The target is a DUF7683 domain-containing protein from Empedobacter.

Target sequence: MQNLSRFIEEYDHSDDSLHNEFELEISTEQILTHLDNFILYDDDYPNEIYDSYRLTLQQIEKLKPFLKENTSLIAGFVKYSYFLTCYADSSK

Starting nanobody binder, numbered sequentially along the chain: QWQLVESGGGLVQAGGSLRLSCTASGFTGIIFRMGWYRQTAGNEREWVAFIYSGGGILYADSVKGRFTISRDNAKNTVYLQMNSLKPEDTAVYYCAAKVFDLGDPDGVKQYWGQGTPVTVSS

Computed backbone of the complex, before any changes:
């Protein structure tokens, strides 16, 4: 059984590099309930969200209440793209 | 020019093991998922196992407990360890990568390797 951590990841358009990550305290059910226009890929697992999904500004605003305490995100779509993604628990 | 290069297929007796590898190179964009599909003659490809960039792993029910997917990020290589092979595992196995192109707002694409045949004899 995998425990999942979820993030908004910020990627730089100039070199496709990960620039920043913003951890969320959010469950799969909360994602499905709170994000408008969120469509799972047909090859993602139906009770879990393992894949990465490009986020719109509206979706980021819906996720902000779930940002970990004292975490702030100011989206800059000219320079960056944003993705909802997950990390599975693994041995360190 | 992007490539997905598979290796490791072959002929094996039932109960045996094989290890497939797939190395990704030359992609522009972000590879978010790599994995394996398989296909028998006259049928659609079916997914077998996925490994996600964040470490998530999924298996099809038919292979759980027998197959293990893993990744070497330094080499951009994904492995499928196939144990306790059965004749019904006979198929062409395709490496696949799901990639986001940051310059294309619609830009999720699935890319495929050439396929590597696996035959499991009884």
């Amino acid at each position: 059984m995998q425990n999942l951590s979820r993030f908004i990841e910020e990627y730089d358009h100039s070199d496709d590099s990960l620039h920043n990550e913003f951890e969320l305290e959010i469950s799969t059910e909360q994602i499905l309930t709170h994000l408008d226009n969120f469509i799972l890929y047909d090859d993602d697992y139906p009770n879990e969200i393992y894949d990465s999904y490009r986020l719109t500004l509206q979706q980021i605003e819906k996720l902000k209440p779930f940002l970990k305490e004292n975490t702030s995100l100011i989206a800059g779509f000219v320079k960056y793209s944003y993705f909802l993604t997950c990390y599975a628990d693994s041995s360190k | 020019q992007w490539q997905l290069v598979e290796s490791g297929g072959g002929l094996v007796q039932a109960g045996g093991s094989l290890r497939l590898s797939c190395t990704a190179s030359g992609f522009t964009g972000i590879i978010f998922r790599m994995g394996w599909y398989r296909q028998t003659a006259g049928n659609e490809r079916e997914w077998v196992a996925f490994i996600y960039s964040g470490g998530g792993i999924l298996y099809a029910d038919s292979v759980k407990g027998r197959f293990t997917i893993s990744r070497d990020n330094a080499k951009n290589t994904v492995y499928l360890q196939m144990n306790s092979l059965k004749p019904e595992d006979t198929a062409v196995y395709y490496c696949a990568a799901k990639v986001f192109d940051l310059g294309d707002p619609d830009g999720v694409k699935q890319y495929w390797g050439q396929g590597t045949p696996v035959t499991v004899s009884s």

All structures and changes in binding described here are computed predictions, not measurements.

## Design 1: positions 52, 98 and 102

Mutating the binder's tyrosine 52 to histidine, lysine 98 to serine and leucine 102 to alanine greatly reduces predicted binding relative to the start. Originally, Tyr52 in CDR2 rests against target Tyr50 and Asp51. In CDR3, Lys98 forms salt bridges with target Asp43 and Asp51, and Leu102 lies against target Asp16 and Phe83. The variant cannot be placed reliably on the target, so lost charge pairing and packing are only a likely explanation.

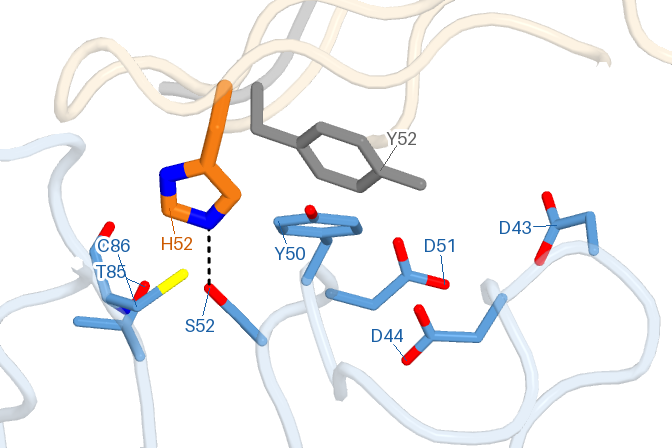
Tyrosine 52 to histidine, with the old side chain gray, the new one orange, and target residues including Tyr50 and Asp51 blue. These views use one predicted model apiece and draw its polar contacts as dashes; some don't hold up in repeat predictions, and the text doesn't count them.

## Design 2: position 54

Introduced into the starting design, glycine 54 to isoleucine impairs predicted binding. The backbone of this CDR2 glycine hydrogen-bonds to that of target Ala88. Such a close approach may leave little room for a side chain, although the variant has no dependable model to confirm this.

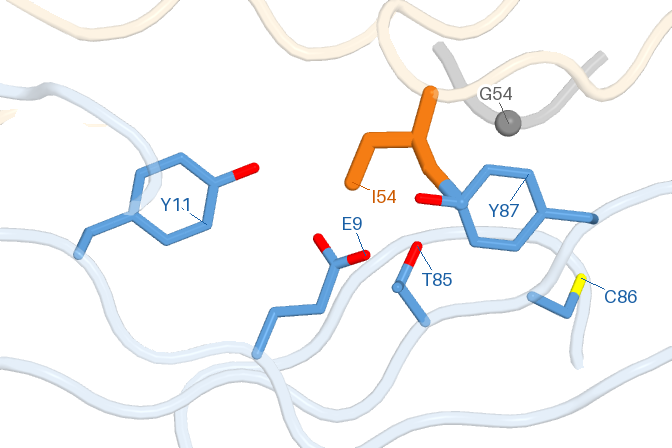
Glycine 54 to isoleucine, near target Thr85, Cys86 and Tyr87.

## Design 3: position 57

Computed against the start, isoleucine 57 to valine is neutral for binding. Either CDR2 residue hydrogen-bonds to target Gln2 through the backbone, which probably explains why a shorter side chain is tolerated. The start remains the best design so far.

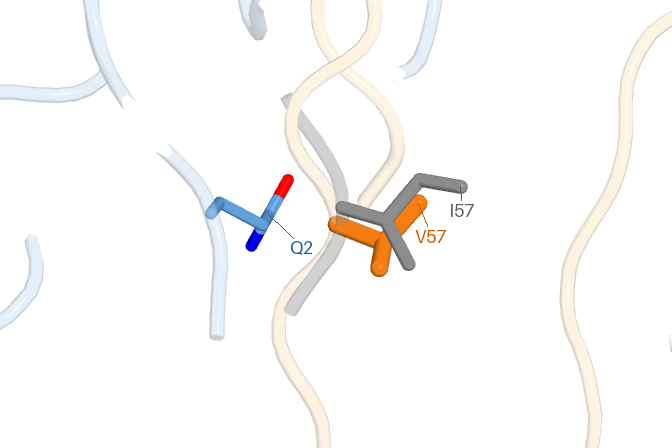
Isoleucine 57 to valine, beside target Gln2.

## Design 4: positions 52 and 54

Tyrosine 52 to arginine with glycine 54 to phenylalanine seems, in the prediction, to hurt binding. No trustworthy complex emerges. Removing the ring that meets target Tyr50 could be responsible, as could crowding the backbone bond to target Ala88.

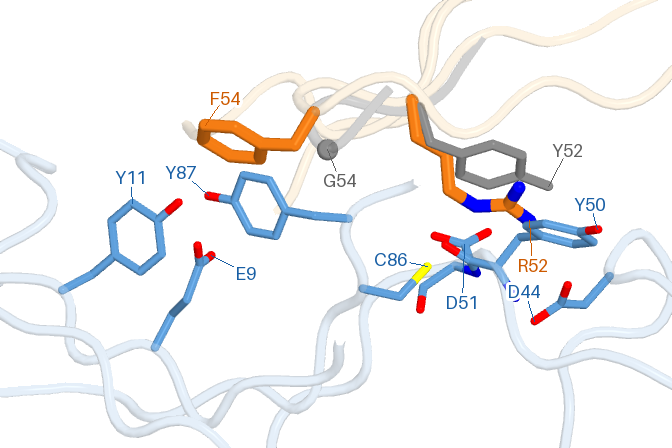
Tyrosine 52 to arginine and glycine 54 to phenylalanine, laid onto the earlier design's pose near target Tyr50, Asp51 and Tyr87.

## Design 5: positions 32, 105 and 108

Together, phenylalanine 32 to glutamine, proline 105 to aspartate and valine 108 to tyrosine do essentially nothing to predicted binding. In CDR1, Gln32 keeps the contact with target Ser52 and adds a hydrogen bond to it. In CDR3, Asp105 loses proline's glancing contact with target Arg54, while Tyr108 meets target Tyr41 as valine does. These positions look tolerant, though opposing effects could cancel.

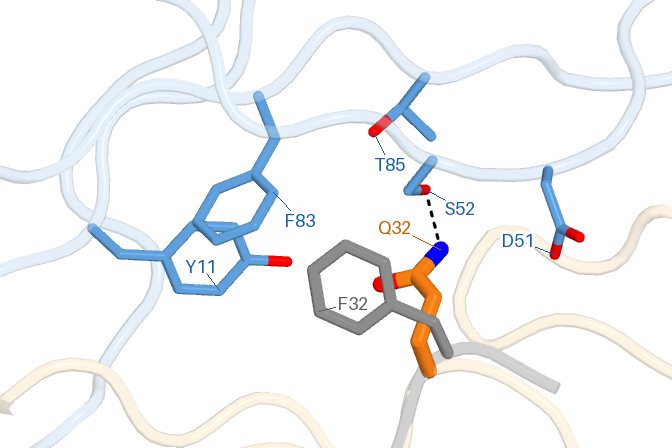
Phenylalanine 32 to glutamine, near target Ser52 and Phe83.

## Design 6: positions 32 and 58

Placed in the starting design, phenylalanine 32 to methionine and leucine 58 to valine leave predicted binding about the same. Met32 still meets target Ser52 and also reaches Phe83, while Val58 in CDR2 retains leucine's contacts with target Tyr45 and Tyr50. Elsewhere, binder Lys98 gains contact with target Tyr41, and binder Ile57 loses its bond to target Gln2. The hydrophobic replacements apparently preserve enough packing.

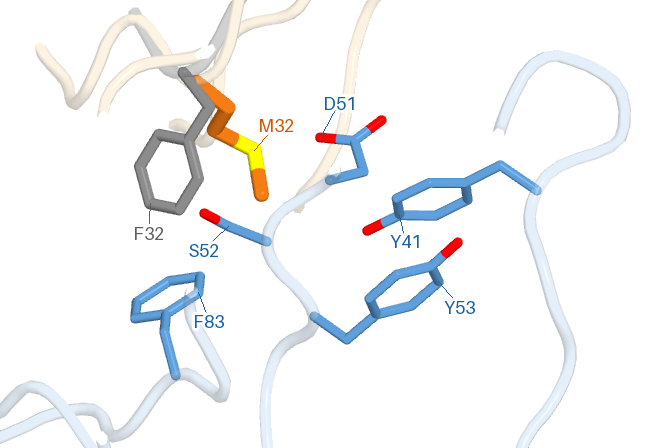
Phenylalanine 32 to methionine, near target Ser52, Tyr53 and Phe83.

## Design 7: positions 50, 54 and 57

For phenylalanine 50 to serine, glycine 54 to phenylalanine and isoleucine 57 to threonine, all in CDR2, the computed effect on binding is negative. Binder Phe50 originally just grazes target Asp43, while the other positions make backbone bonds to target Ala88 and Gln2. The new arrangement is uncertain, but replacing Gly54 is a plausible cause, given design 2.

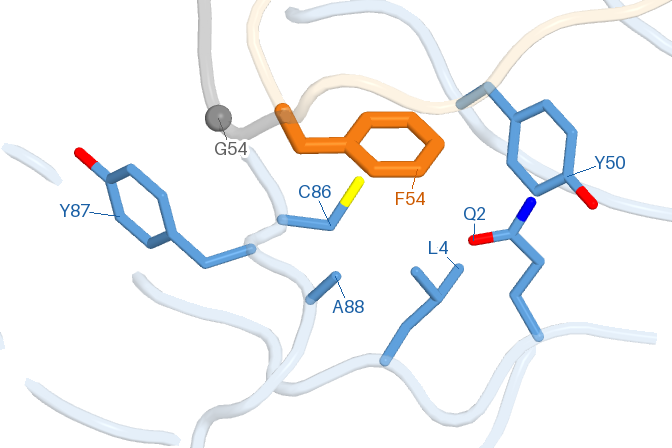
Glycine 54 to phenylalanine, near target Cys86, Tyr87 and Ala88.

## Design 8: positions 33 and 98

Arginine 33 to lysine with lysine 98 to leucine appears to weaken modelled binding. Binder Arg33, in CDR1, normally joins Lys98 in pairing with target Asp43 and Asp51. Leucine removes a positive charge, and lysine offers fewer hydrogen-bond donors than arginine. Without a reliable structure, a poorer match to this acidic patch remains an inference.

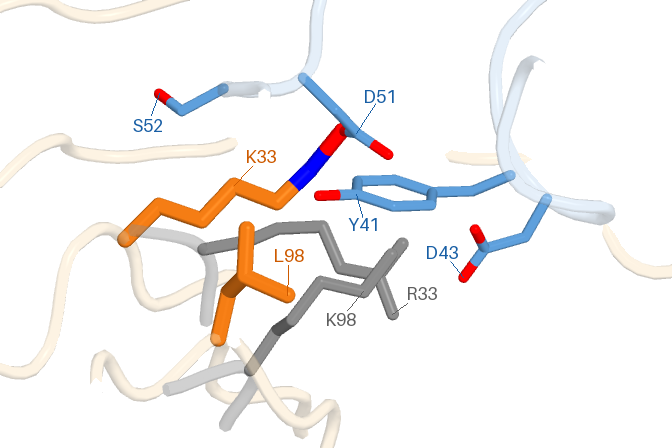
Arginine 33 to lysine and lysine 98 to leucine, near target Asp43 and Asp51.

## Design 9: position 105

Proline 105 to serine makes essentially no difference to predicted binding. Both residues only brush target Arg54, suggesting that proline's rigid ring contributes little here.

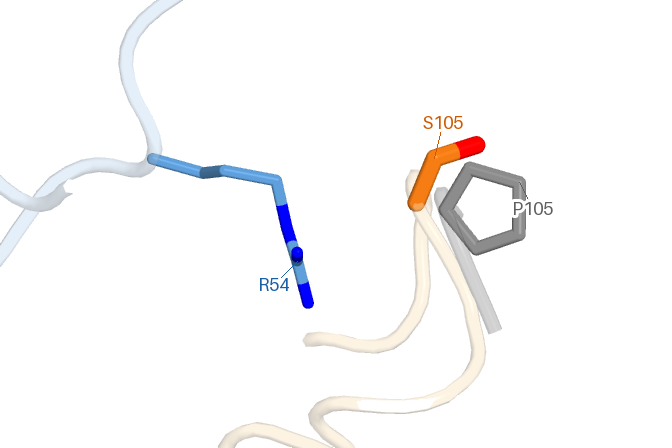
Proline 105 to serine, beside target Arg54.

## Design 10: positions 58 and 98

Swapped into the start, still the best design so far, leucine 58 to isoleucine and lysine 98 to serine severely impair predicted binding. The variant has no convincing placement. Position 58, previously against target Tyr45 and Tyr50, stays hydrophobic, whereas serine cannot replace lysine's salt bridges. The lost charge is the likelier cause, though it is not tested alone.

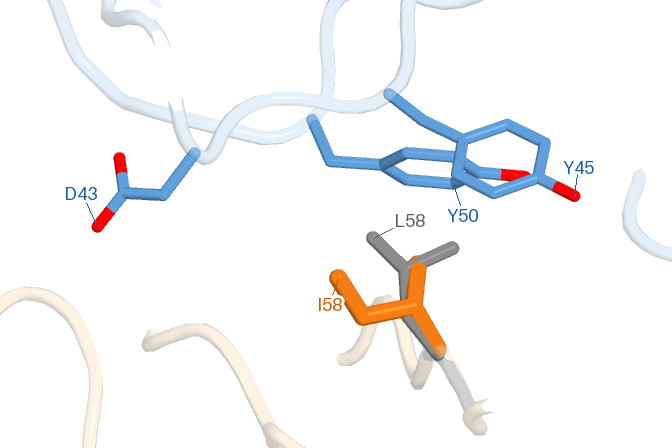
Leucine 58 to isoleucine, laid onto the earlier design's pose near target Tyr45 and Tyr50.

## Design 11: positions 29 and 104

Computed against the start, glycine 29 to serine with aspartate 104 to serine improves binding. In CDR1, Ser29 turns a marginal contact with target Asp16 into a hydrogen bond. In CDR3, Ser104 preserves the backbone bond to target Arg54. Binder Phe50 and Phe100 also settle against target Asp43 and Tyr11, respectively. The new bond may help, but neither mutation is isolated. Both carry forward in the best design so far.

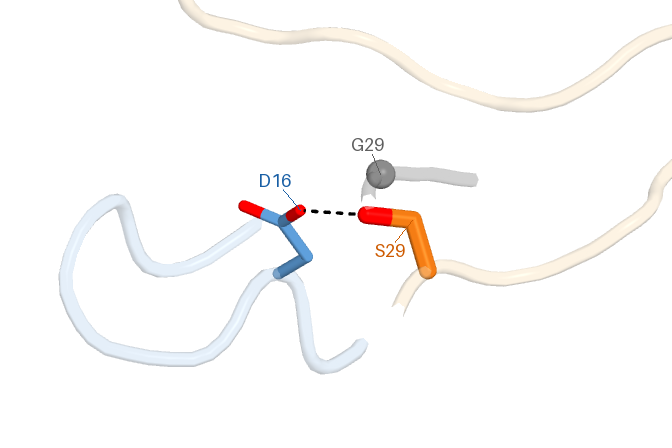
Glycine 29 to serine, beside target Asp16.

## Design 12: positions 50, 58 and 100

Phenylalanine 50 to isoleucine, leucine 58 to threonine and phenylalanine 100 to isoleucine seem to help predicted binding greatly. Ile50 stays against target Asp43, and Thr58 against target Tyr45 and Tyr50. Ile100 in CDR3 keeps target Tyr11 and Phe83 but leaves Ser52.

The smaller side chains may let the interface resettle. Binder Tyr52 gains a hydrogen bond to target Asp51, and binder Leu102 reaches target Tyr11. However, binder Ser29 loses its bond to target Asp16, binder Asp101 approaches that like charge, and binder Lys98 loses its bridge to target Asp43. These mixed contacts do not explain so large a gain. All three mutations carry forward.

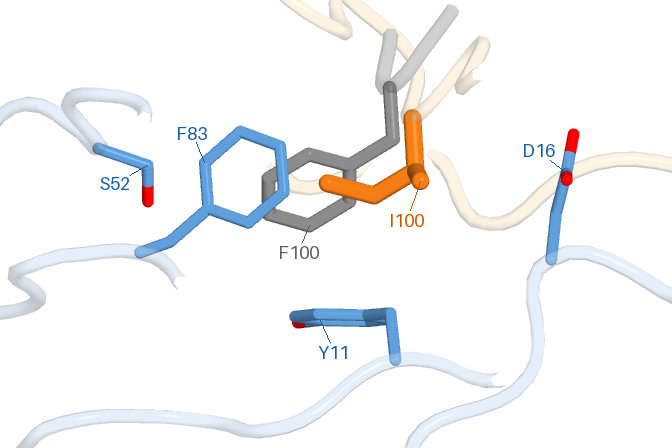
Phenylalanine 100 to isoleucine, among target Tyr11, Asp16, Ser52 and Phe83.

## Design 13: position 105

Relative to design 12, proline 105 to aspartate does essentially nothing to predicted binding. Position 105 now makes a backbone hydrogen bond to target Arg54 with either residue. The added negative charge forms no salt bridge, and proline is retained.

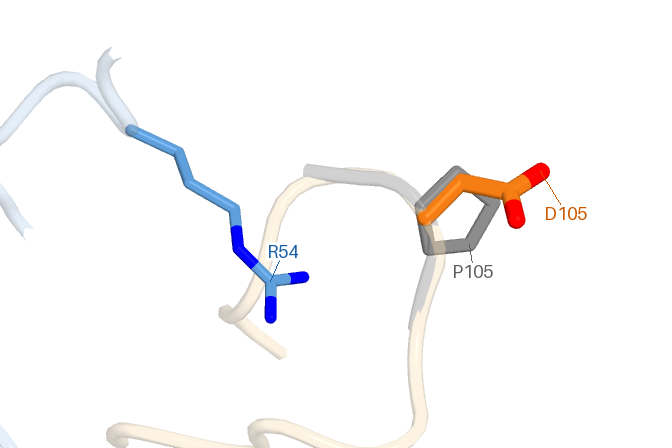
Proline 105 to aspartate, beside target Arg54.

## Design 14: positions 98, 100 and 102

Introduced into design 12, lysine 98 to serine, isoleucine 100 to phenylalanine and leucine 102 to proline sharply impair predicted binding. Beforehand, Lys98 pairs with target Asp51, Ile100 meets target Tyr11 and Phe83, and Leu102 nestles among target Tyr11, His13, Asp16, Ser81 and Phe83, with a backbone bond to Arg54. The new contacts cannot be assigned, but proline may distort the loop and compound the loss of charge.

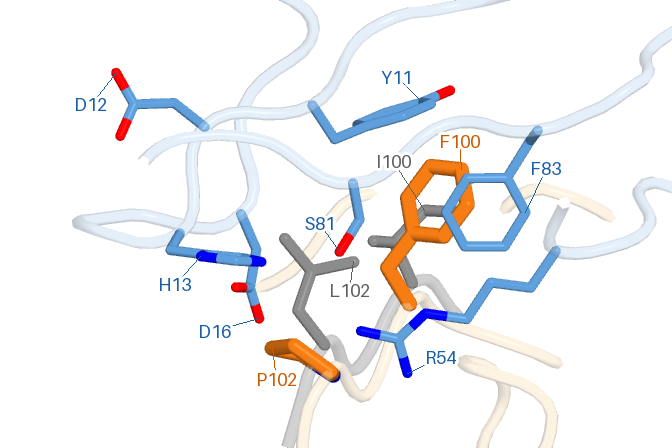
Leucine 102 to proline and isoleucine 100 to phenylalanine, laid onto the earlier design's pose near target Tyr11, His13 and Phe83.

## Design 15: position 52

For tyrosine 52 to methionine, computed binding falls below that of design 12. Methionine still touches target Tyr50 and Asp51 but loses the hydrogen bond to Asp51, and binder Thr58 trades target Tyr50 for Asp44. A flexible chain may fit this surface less well than tyrosine's flat, polar-tipped ring.

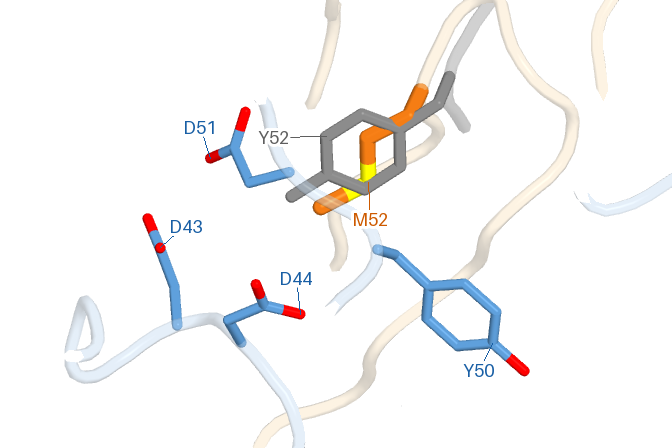
Tyrosine 52 to methionine, near target Asp44, Tyr50 and Asp51.

## Design 16: position 100

Isoleucine 100 to phenylalanine appears to hurt predicted binding. The ring keeps target Tyr11 and Phe83 and regains Ser52. Binder Ser29 recovers its bond to target Asp16, while binder Tyr52 loses its bond to target Asp51. This isolated reversal supports a share for Ile100 in the gain of design 12, perhaps because a compact side chain fits better against the target's rings.

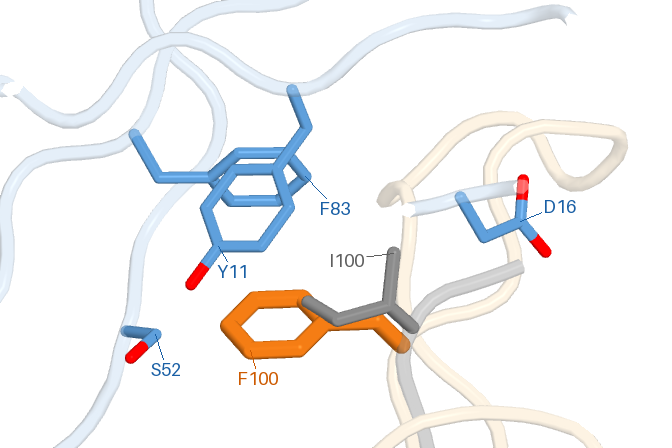
Isoleucine 100 to phenylalanine, among target Tyr11, Ser52 and Phe83.

## Design 17: positions 52, 56 and 106

Tyrosine 52 to phenylalanine, glycine 56 to arginine and aspartate 106 to asparagine greatly reduce predicted binding relative to design 12. Lacking the hydroxyl, Phe52 keeps its packing but loses the bond to target Asp51. Arg56 in CDR2 adds hydrogen bonds to target Gln2 and Tyr50, where glycine makes little contact. Asn106 remains peripheral, but its neighbour Pro105 loses the backbone bond to target Arg54. The contacts single out no one cause.

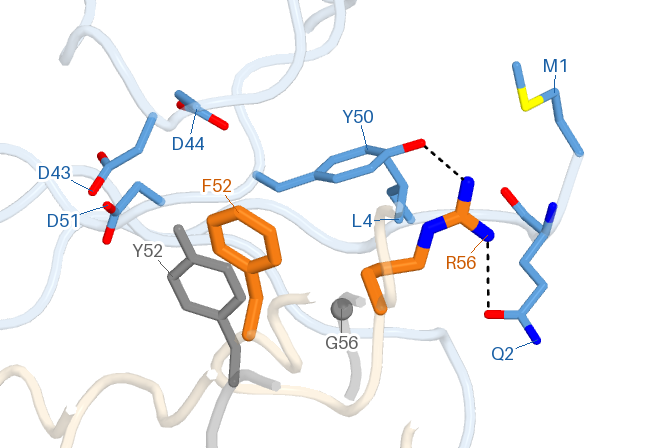
Tyrosine 52 to phenylalanine and glycine 56 to arginine, near target Gln2, Tyr50 and Asp51.

## Design 18: position 57

Swapped into design 12, isoleucine 57 to tryptophan impairs predicted binding. Isoleucine only skims target Tyr45 and Tyr50, whereas tryptophan lies against target Gln2 and makes a backbone bond to it. Binder Tyr52 loses its bond to target Asp51. The bulky ring may shift CDR2, but the contacts do not clearly explain the decline.

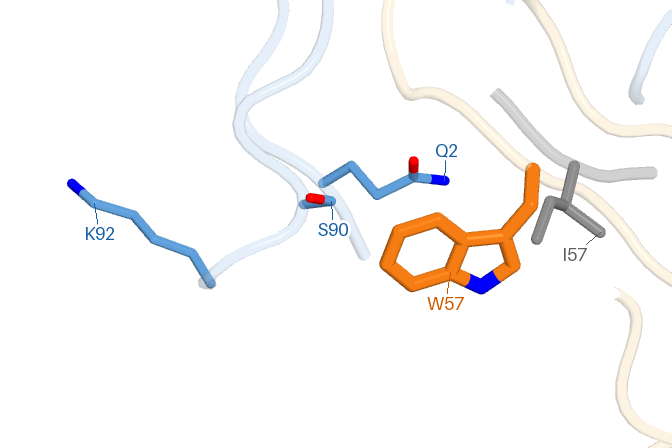
Isoleucine 57 to tryptophan, near target Gln2, Ser90 and Lys92.

## Design 19: position 50

Computed against design 12, isoleucine 50 to phenylalanine improves binding. Either residue rests on target Asp43, but the ring may fill the space better. Binder Ser29 and Ile57 regain their bonds to target Asp16 and Gln2, respectively, and binder Ile100 reaches target Asp16. Binder Tyr52 loses its bond to target Asp51, so that bond appears dispensable. The mutation is kept.

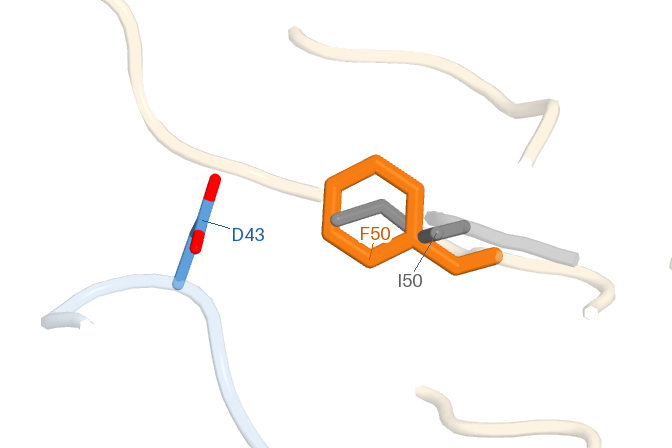
Isoleucine 50 to phenylalanine, beside target Asp43.

## What the predictions favor

Design 19 is the best overall, with far better predicted binding than the start. It carries glycine 29 to serine, leucine 58 to threonine, phenylalanine 100 to isoleucine and aspartate 104 to serine.

Final sequence: QWQLVESGGGLVQAGGSLRLSCTASGFTSIIFRMGWYRQTAGNEREWVAFIYSGGGITYADSVKGRFTISRDNAKNTVYLQMNSLKPEDTAVYYCAAKVIDLGSPDGVKQYWGQGTPVTVSS

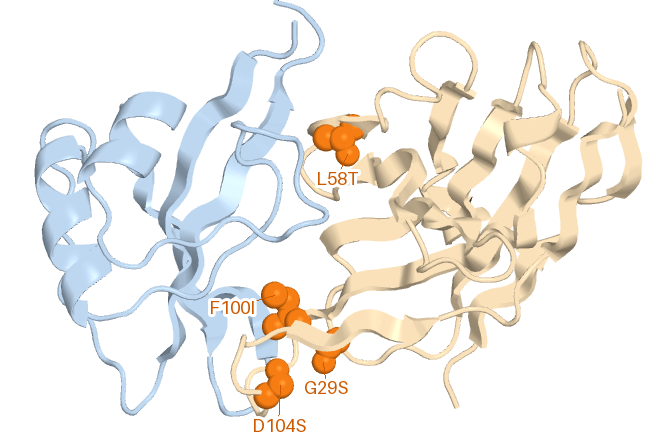
The final complex, with the target pale blue, the binder pale orange and side chains that differ from the start as orange spheres.

The predictions favor a binder that meets the target's acidic Asp43 and Asp51 with positive Arg33 and Lys98, supported by a hydrogen bond from framework Tyr37. In CDR2, they prefer aromatic Phe50 and Tyr52, with glycine at 54 where the backbone meets target Ala88. In CDR3, they favor aliphatic Ile100 and Leu102 against the target surface around Tyr11 and Phe83. Single mutations support the choices at 50, 52, 54 and 100. The evidence for Arg33, Lys98, Leu102 and the small polar Ser29, Thr58 and Ser104 comes from contacts and combined mutations.

Binder position 105 tolerates substitution, as 32 and 108 appear to. The predictions argue against removing the charge at 98, adding bulk at 54, replacing Tyr52, or placing a large aromatic residue at 57 or 100, even when it adds contacts.